Biochemist: The target is a putative bacterial NAD(P)H nitroreductase, with this sequence: MDAIELLKTRRSVPPALLSAPGPDAAQLETLLAIATRVPDHGKLHPWRFVIYQGAAREKAGQIVYDAFMTACPDAEEAARKKESTRFTLAPLVIGVVSTAANHVKIPLWEQELSAGAVCENLVIAAHALGFGASWLTGWMAYDERVLAKLGIGSHEKLAGFVHVGTPREAVPDRPRPKLEDLVTYYGQNAGN

The starting minibinder is: SDEEDMKRLLRYARRIMEVVTEDVKDFKDRIAVLVDFLEEWGIDEPFNGMSKEELKEYLSENLN

In silico complex, binder last:
Amino acid sequence: MDAIELLKTRRSVPPALLSAPGPDAAQLETLLAIATRVPDHGKLHPWRFVIYQGAAREKAGQIVYDAFMTACPDAEEAARKKESTRFTLAPLVIGVVSTAANHVKIPLWEQELSAGAVCENLVIAAHALGFGASWLTGWMAYDERVLAKLGIGSHEKLAGFVHVGTPREAVPDRPRPKLEDLVTYYGQNAGN
Amino acid sequence: SDEEDMKRLLRYARRIMEVVTEDVKDFKDRIAVLVDFLEEWGIDEPFNGMSKEELKEYLSENLN
């Protein structure tokens, strides 16, 4: 597929519509290599990955579910079902972790933007390889105790959980923002 | 058309419901699970900005 065509037409595919097979080992290596091909001031590499596949998805799901049920023991069936399946709907979940830290010259904000670029590049790479993907977070992305059990340290942040699998359905199109509402041409006031 | 677009959205919603409620027997509970996922994944806006309760009612009538 032409790169312009891919970038104009790709859509996030929700985890419920991502099925086996997920990427094999060589495809995963290709995905991660592409993902890290992003702007990175000072070549700090202020990101890393945690891979949840196979049984690890179930373990991650149980960690999240247990924490949820501790906080919300009276949660209804809908909420319990949602929390019990987060990490197991897609065959592969990639945790993109920001390792951004204070630096003498490179602002934290720019390091975190680089981690966001990794997330999006990973999504694009998945679609280029014929998979579907979604870049998601959730309440657990902001809970240090849960993140620690998921392999993400207290000095780190989760940039996203990227869910990857074989897409099973076409995703409906959605409205796009009007560029005129988002764009300013500097110095072009009510001229003449 | 709006009718054809809505049919596509309902088919999409049904597929999601089948996957996420495989082991949920009660239809009202299945709709509640479906709506929670649609809201969290940001795919509820194609239903013309319905409130959560309006969406549950609409999907109950159209997916049963």

Structural biologist: All the structures and effects here come from computer predictions assessed at the interface, not from measurements.

Biochemist: What does F37Q do in the binder?

Structural biologist: Predicted binding is about the same, so the starting design remains the parent sequence. Phe37, in helix 2, rests against target Lys82 and Leu89. Glutamine keeps only Lys82, while binder Arg15 loses its packing with target Glu169, and binder Val20 with Leu89. The contacts don't explain why this costs so little.

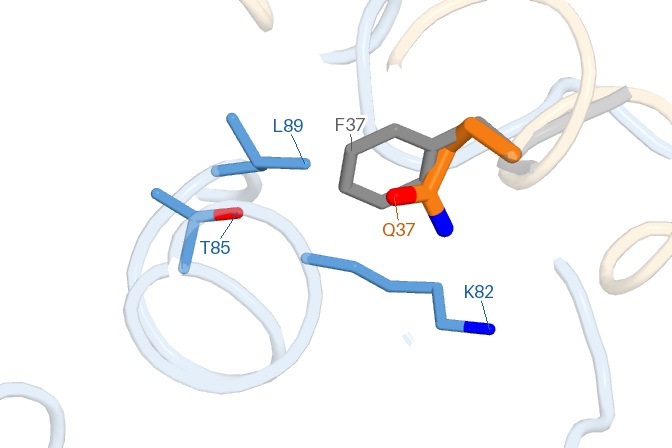
F37Q with target Lys82, Thr85 and Leu89, showing the old side chain in gray, the new in orange and target residues in blue. Throughout, dashed lines are the polar contacts of just the one model drawn; only those that persist from model to model count as bonds in the text.

Biochemist: What about D5Y?

Structural biologist: It is predicted to boost binding and joins the parent sequence. Asp5, in helix 1, has no lasting contact with the target, whereas tyrosine grazes target Pro172 and Asp173. Either the added surface or the removal of a negative charge near Asp173 might help.

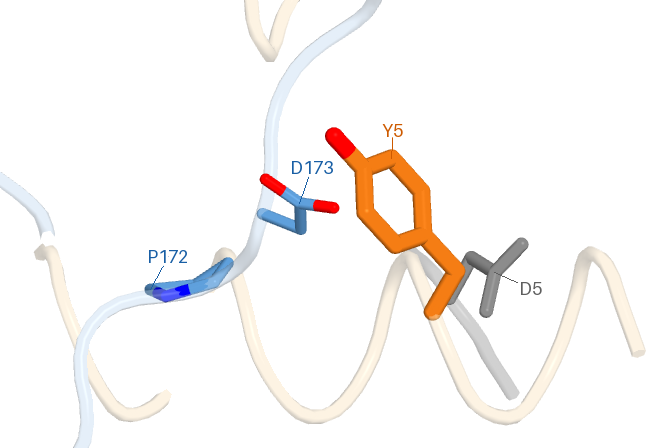
D5Y beside target Pro172 and Asp173.

Biochemist: And Y12F?

Structural biologist: This mutant is predicted to bind worse and is dropped. Tyr12, in helix 1, lies against target Pro14, Leu17, Val171 and Pro172, but phenylalanine retains only Val171 and Pro172. The binder shifts, gaining contacts through its Phe37 and Trp41 and losing those of its Val19 and Val33. Position 12 may serve to bridge these separate target loops.

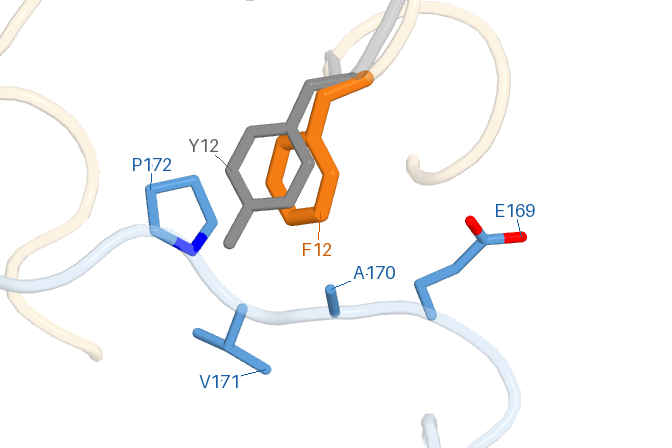
Y12F with target Glu169, Ala170, Val171 and Pro172, the old binder superimposed on the new pose.

Biochemist: How does W41F fare?

Structural biologist: The calculation disfavors it, so Trp41 stays. From helix 2, tryptophan reaches target Pro14, Pro15, Ala16, Leu89 and Leu136. Phenylalanine loses Leu89, though binder Val19 picks up target Arg168. The smaller ring probably fills this hydrophobic pocket less completely.

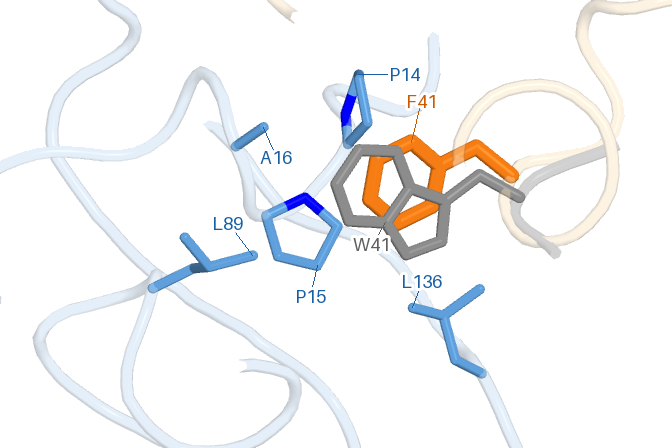
W41F among target Pro14, Pro15, Ala16, Leu89 and Leu136.

Biochemist: What happens with D23Y and E45M together?

Structural biologist: They are predicted to diminish binding greatly, and neither is kept. In the binder's loops, Asp23 forms a salt bridge with target Lys81, and Glu45 skims target Arg174 and Pro175. Losing acids near basic residues could be costly, but the mutant has no reliable pose, and the replacements' effects can't be separated.

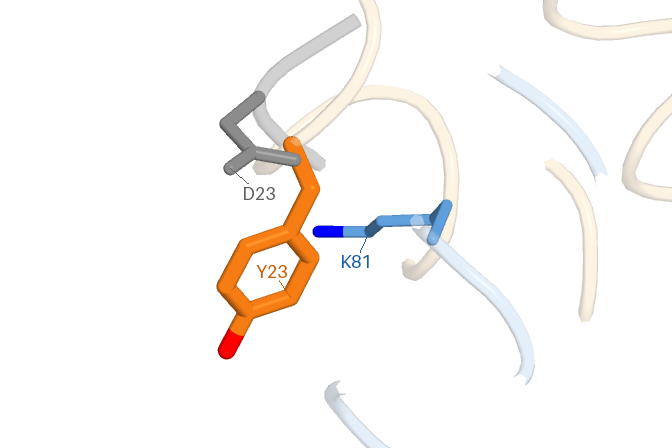
D23Y near target Lys81, with the D23Y/E45M mutant overlaid on the earlier pose.

Biochemist: And D23Y with V33P?

Structural biologist: This pair is predicted to bind far worse and is also discarded. Asp23's bridging charge is removed again, along with binder Val33, which sits against target Ala78 and Lys81. The mutant can't be placed with confidence. Sharing D23Y with the previous mutant makes that replacement suspect, but proline could disrupt helix 2 by itself.

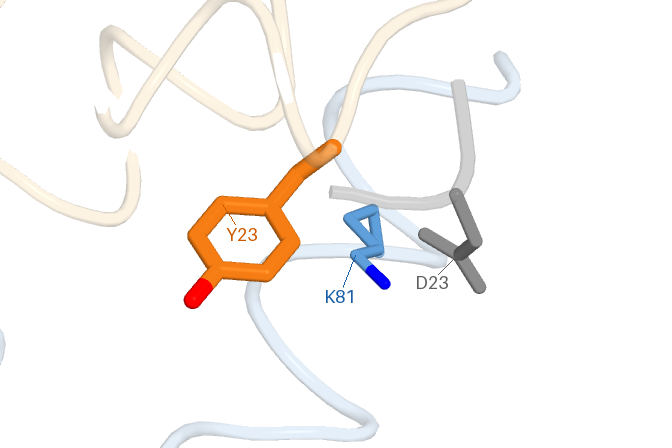
D23Y near target Lys81, with the D23Y/V33P mutant overlaid on the earlier pose.

Biochemist: What about Y12F combined with A32I?

Structural biologist: The combination is disfavored by the calculation, leaving the parent sequence unchanged. Phe12 holds only target Pro172. Ala32, in helix 2, brushes target Ala78, while isoleucine finds no stable partner. The binder shifts again, and its Val33 leaves target Ala78 and Lys81. This resembles Y12F alone, so A32I's own effect is unclear.

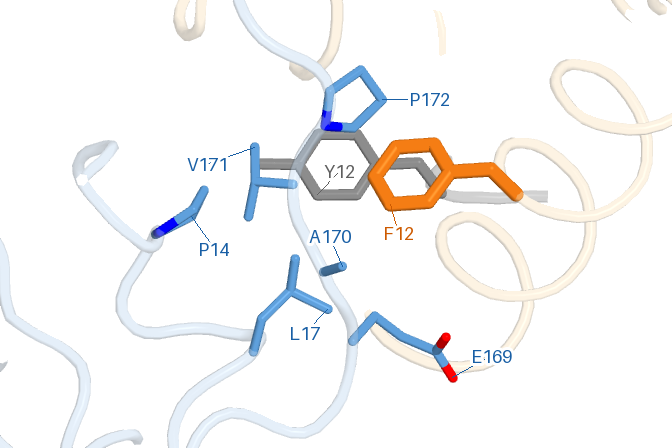
Y12F in the double mutant, with target Pro14, Leu17 and Glu169 through Pro172.

Biochemist: What does R15H do?

Structural biologist: It is predicted to diminish binding, so Arg15 remains. This helix 1 arginine lies against target Glu169 and forms a salt bridge with it. Histidine instead contacts target Leu17 and Arg168, hydrogen bonding to the latter. Being shorter and mostly neutral, it apparently can't make up for the lost charge pair.

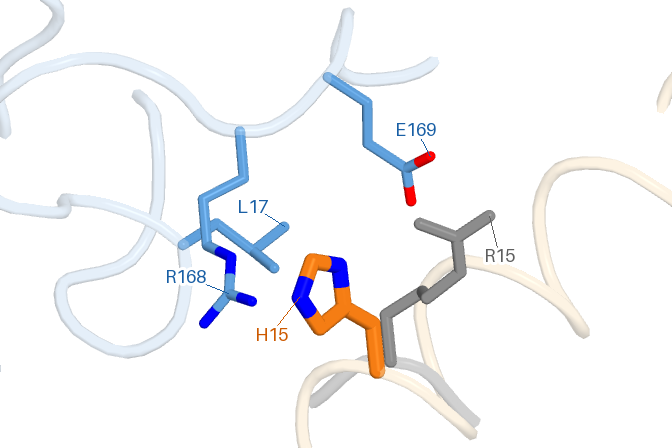
R15H with target Leu17, Arg168 and Glu169.

Biochemist: And P46E?

Structural biologist: The mutant is predicted to bind better and becomes the parent sequence. Pro46, in a binder loop, makes no consistent target contact. Glutamate forms a salt bridge with the target's Arg11 and leans against its Arg174. Placing an acid in this basic patch seems to outweigh binder Leu9's lost packing with target Pro172.

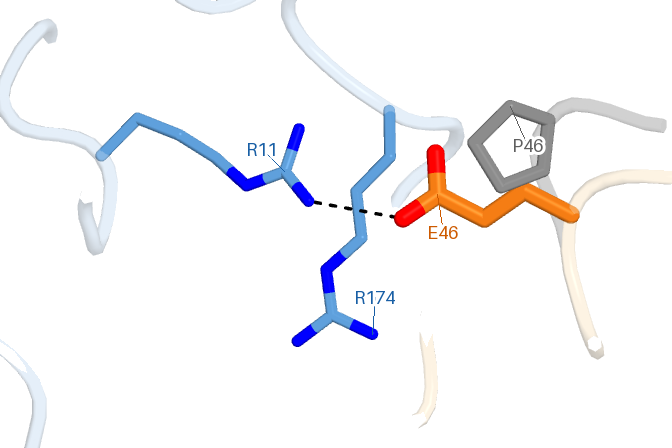
P46E with target Arg11 and Arg174.

Biochemist: How does Y5A compare?

Structural biologist: The calculation is essentially indifferent, and Tyr5 is retained. Tyrosine now rests on target Arg174 and Pro175, contacts that alanine gives up. That suggests the earlier gain owes more to removing aspartate than to adding a ring.

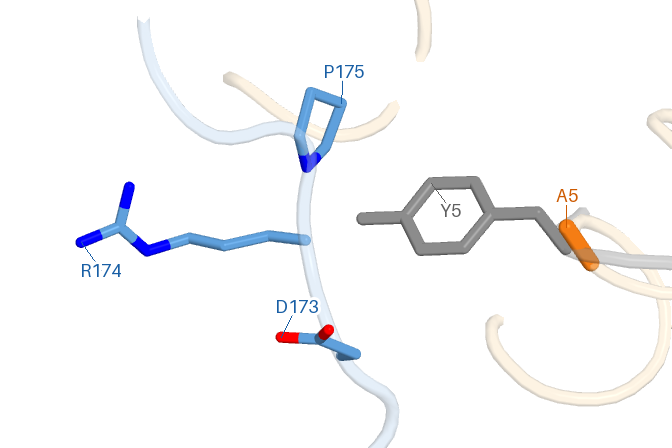
Y5A beside target Asp173, Arg174 and Pro175.

Biochemist: What about R11A with E40K?

Structural biologist: The calculation strongly disfavors them, and both are dropped. The binder's own Arg11, in helix 1, only grazes target Glu169, but Glu40, in helix 2, forms salt bridges with target Lys82 and Arg86, despite lying near target Glu83. Lysine there would plausibly repel those basic partners. With no dependable pose and no single mutants, though, R11A can't be cleared.

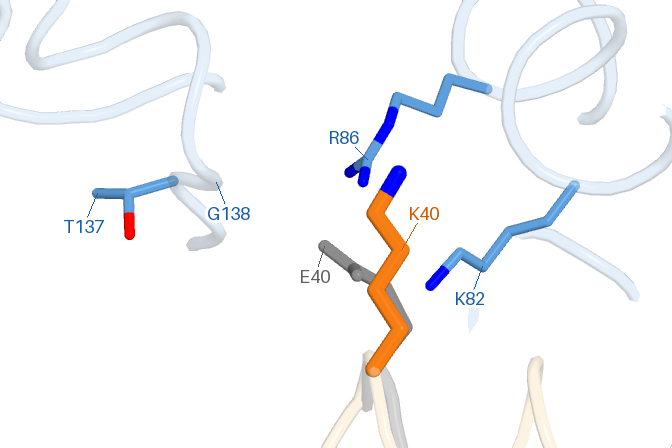
E40K with target Lys82, Arg86, Thr137 and Gly138, the mutant overlaid on the earlier pose.

Biochemist: And I16P?

Structural biologist: This mutant is predicted to bind much worse and is set aside. Ile16 makes a hydrophobic contact with target Leu17, whereas the proline version has no trustworthy placement. Proline lacks the backbone amide hydrogen needed within a helix, so it probably distorts helix 1 as well as removing that contact.

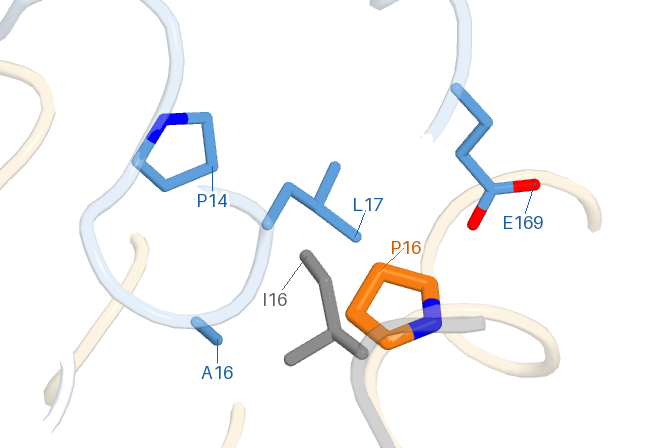
I16P with target Pro14, Ala16, Leu17 and Glu169.

Biochemist: What is the effect of V20Q?

Structural biologist: It is predicted to diminish binding sharply, so valine stays. Val20, in helix 1, only lightly touches target Ala16 and Lys81, yet glutamine leaves the pose uncertain. Such faint contacts don't explain so large an effect. Perhaps a longer, polar side chain fits poorly there or disturbs the binder's fold.

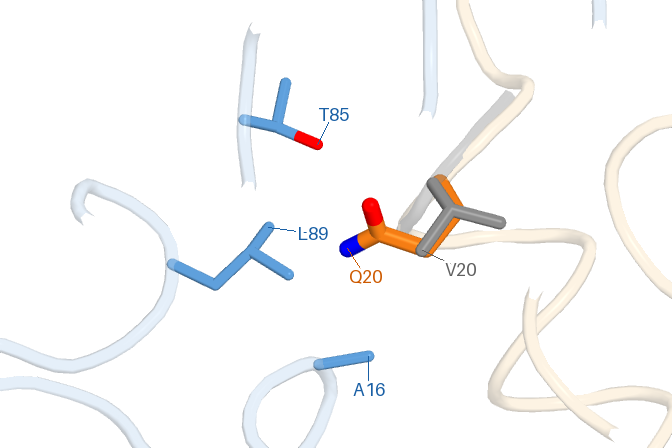
V20Q with target Ala16, Thr85 and Leu89.

Biochemist: How about D36E?

Structural biologist: It is favored by the calculation and enters the parent sequence. Asp36, in helix 2, contacts target Ala78 and hydrogen bonds to the backbone of target Ala79. Glutamate trades that bond for a salt bridge with target Lys82, while lying along Ala78, Ala79 and Lys82. Its extra methylene likely provides the reach.

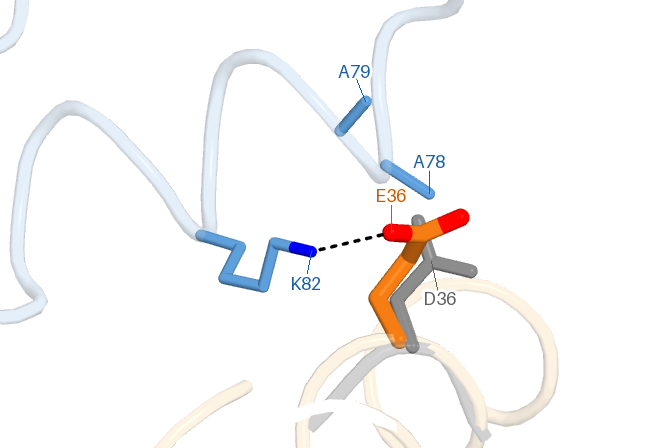
D36E with target Ala78, Ala79 and Lys82.

Biochemist: And L9Y?

Structural biologist: Predicted binding hardly changes, so it isn't adopted. Leu9, in helix 1, just brushes target Pro172. Tyrosine settles against that proline and hydrogen bonds to its backbone and to target Arg11. These bonds may merely replace ones otherwise made with water.

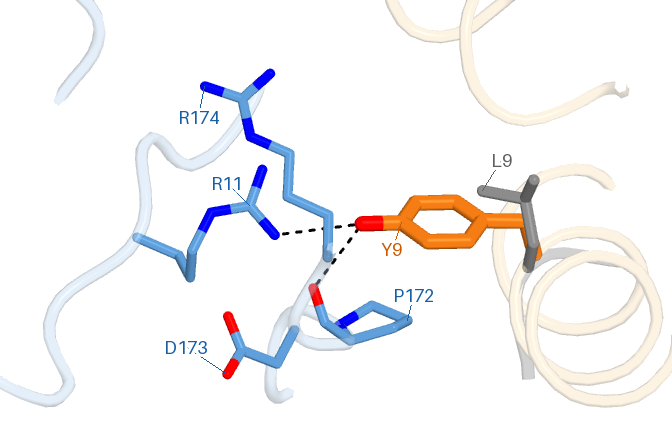
L9Y with target Arg11, Pro172, Asp173 and Arg174.

Biochemist: What does V19I do?

Structural biologist: The mutant is predicted to bind about as well as the parent sequence, which keeps Val19. Both side chains meet target Ala16 from helix 1, and isoleucine also reaches target Arg168. That extra contact appears to add little.

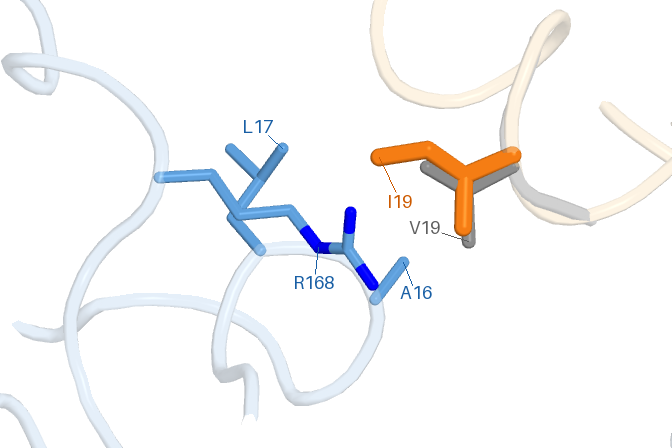
V19I with target Ala16, Leu17 and Arg168.

Biochemist: What about L9N together with Y12M?

Structural biologist: Together they are predicted to boost binding, and both are kept. Asn9, like leucine, only skims target Pro172. Met12 gives up target Pro14 but holds Leu17, Val171 and Pro172. Elsewhere, binder Ile16 gains target Ala16, binder Phe37 gains target Arg86, and binder Glu45 forms a salt bridge with target Arg174. Flexible methionine may let the interface settle while still bridging the loops, as phenylalanine does not, but neither replacement can be credited alone.

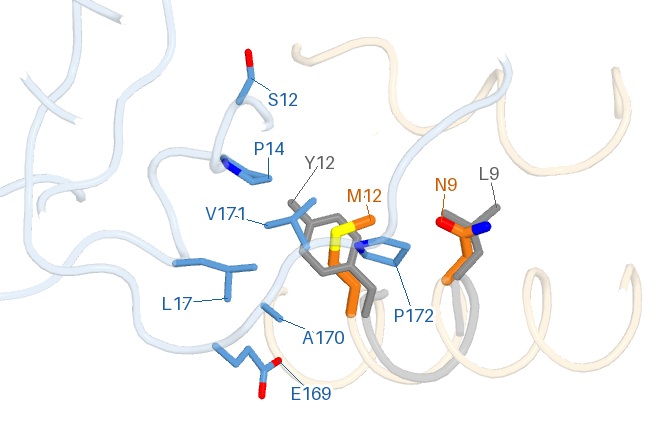
Y12M and L9N with target Ser12, Pro14, Leu17 and Glu169 through Pro172.

Biochemist: Which design comes out best overall?

Structural biologist: The one carrying D5Y, L9N, Y12M, D36E and P46E. It is predicted to bind far better than the start, with a confidently modelled interface. Its sequence is: SDEEYMKRNLRMARRIMEVVTEDVKDFKDRIAVLVEFLEEWGIDEEFNGMSKEELKEYLSENLN

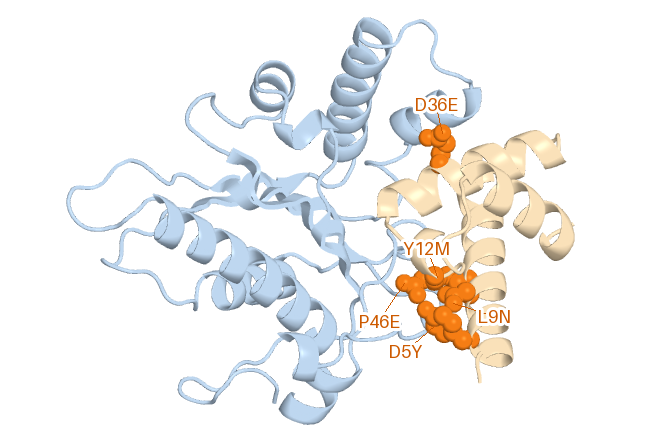
The whole final complex, with the target pale blue, the binder pale orange and side chains that differ from the start as orange spheres.

Biochemist: So what does this target want from a binder?

Structural biologist: The predictions favor a hydrophobic center flanked by acids. At the center, they prefer a large ring, binder Trp41, in the pocket formed by target Pro14, Pro15, Ala16, Leu89 and Leu136. Binder position 12 does best with a side chain spanning target Leu17, Val171 and Pro172, as tyrosine and methionine do. Nonpolar Ile16, Val20 and Val33 extend the binder's contact surface.

Around that center, they favor binder Glu36 by target Lys82, binder Glu46 by target Arg174, and arginine over histidine at binder position 15, by target Glu169. They also support keeping the binder's Asp23, Glu40 and Glu45 opposite the target's Lys81, Lys82, Arg86 and Arg174, though that evidence comes only from double mutants. Binder positions 5, 9, 19 and 37 are more tolerant, although aspartate is less favored at 5.

The things to avoid, by these predictions, are proline within the binder's helices, glutamine at 20, phenylalanine at 12 or 41, and probably removing or reversing the negative charges that face the target's lysines and arginines.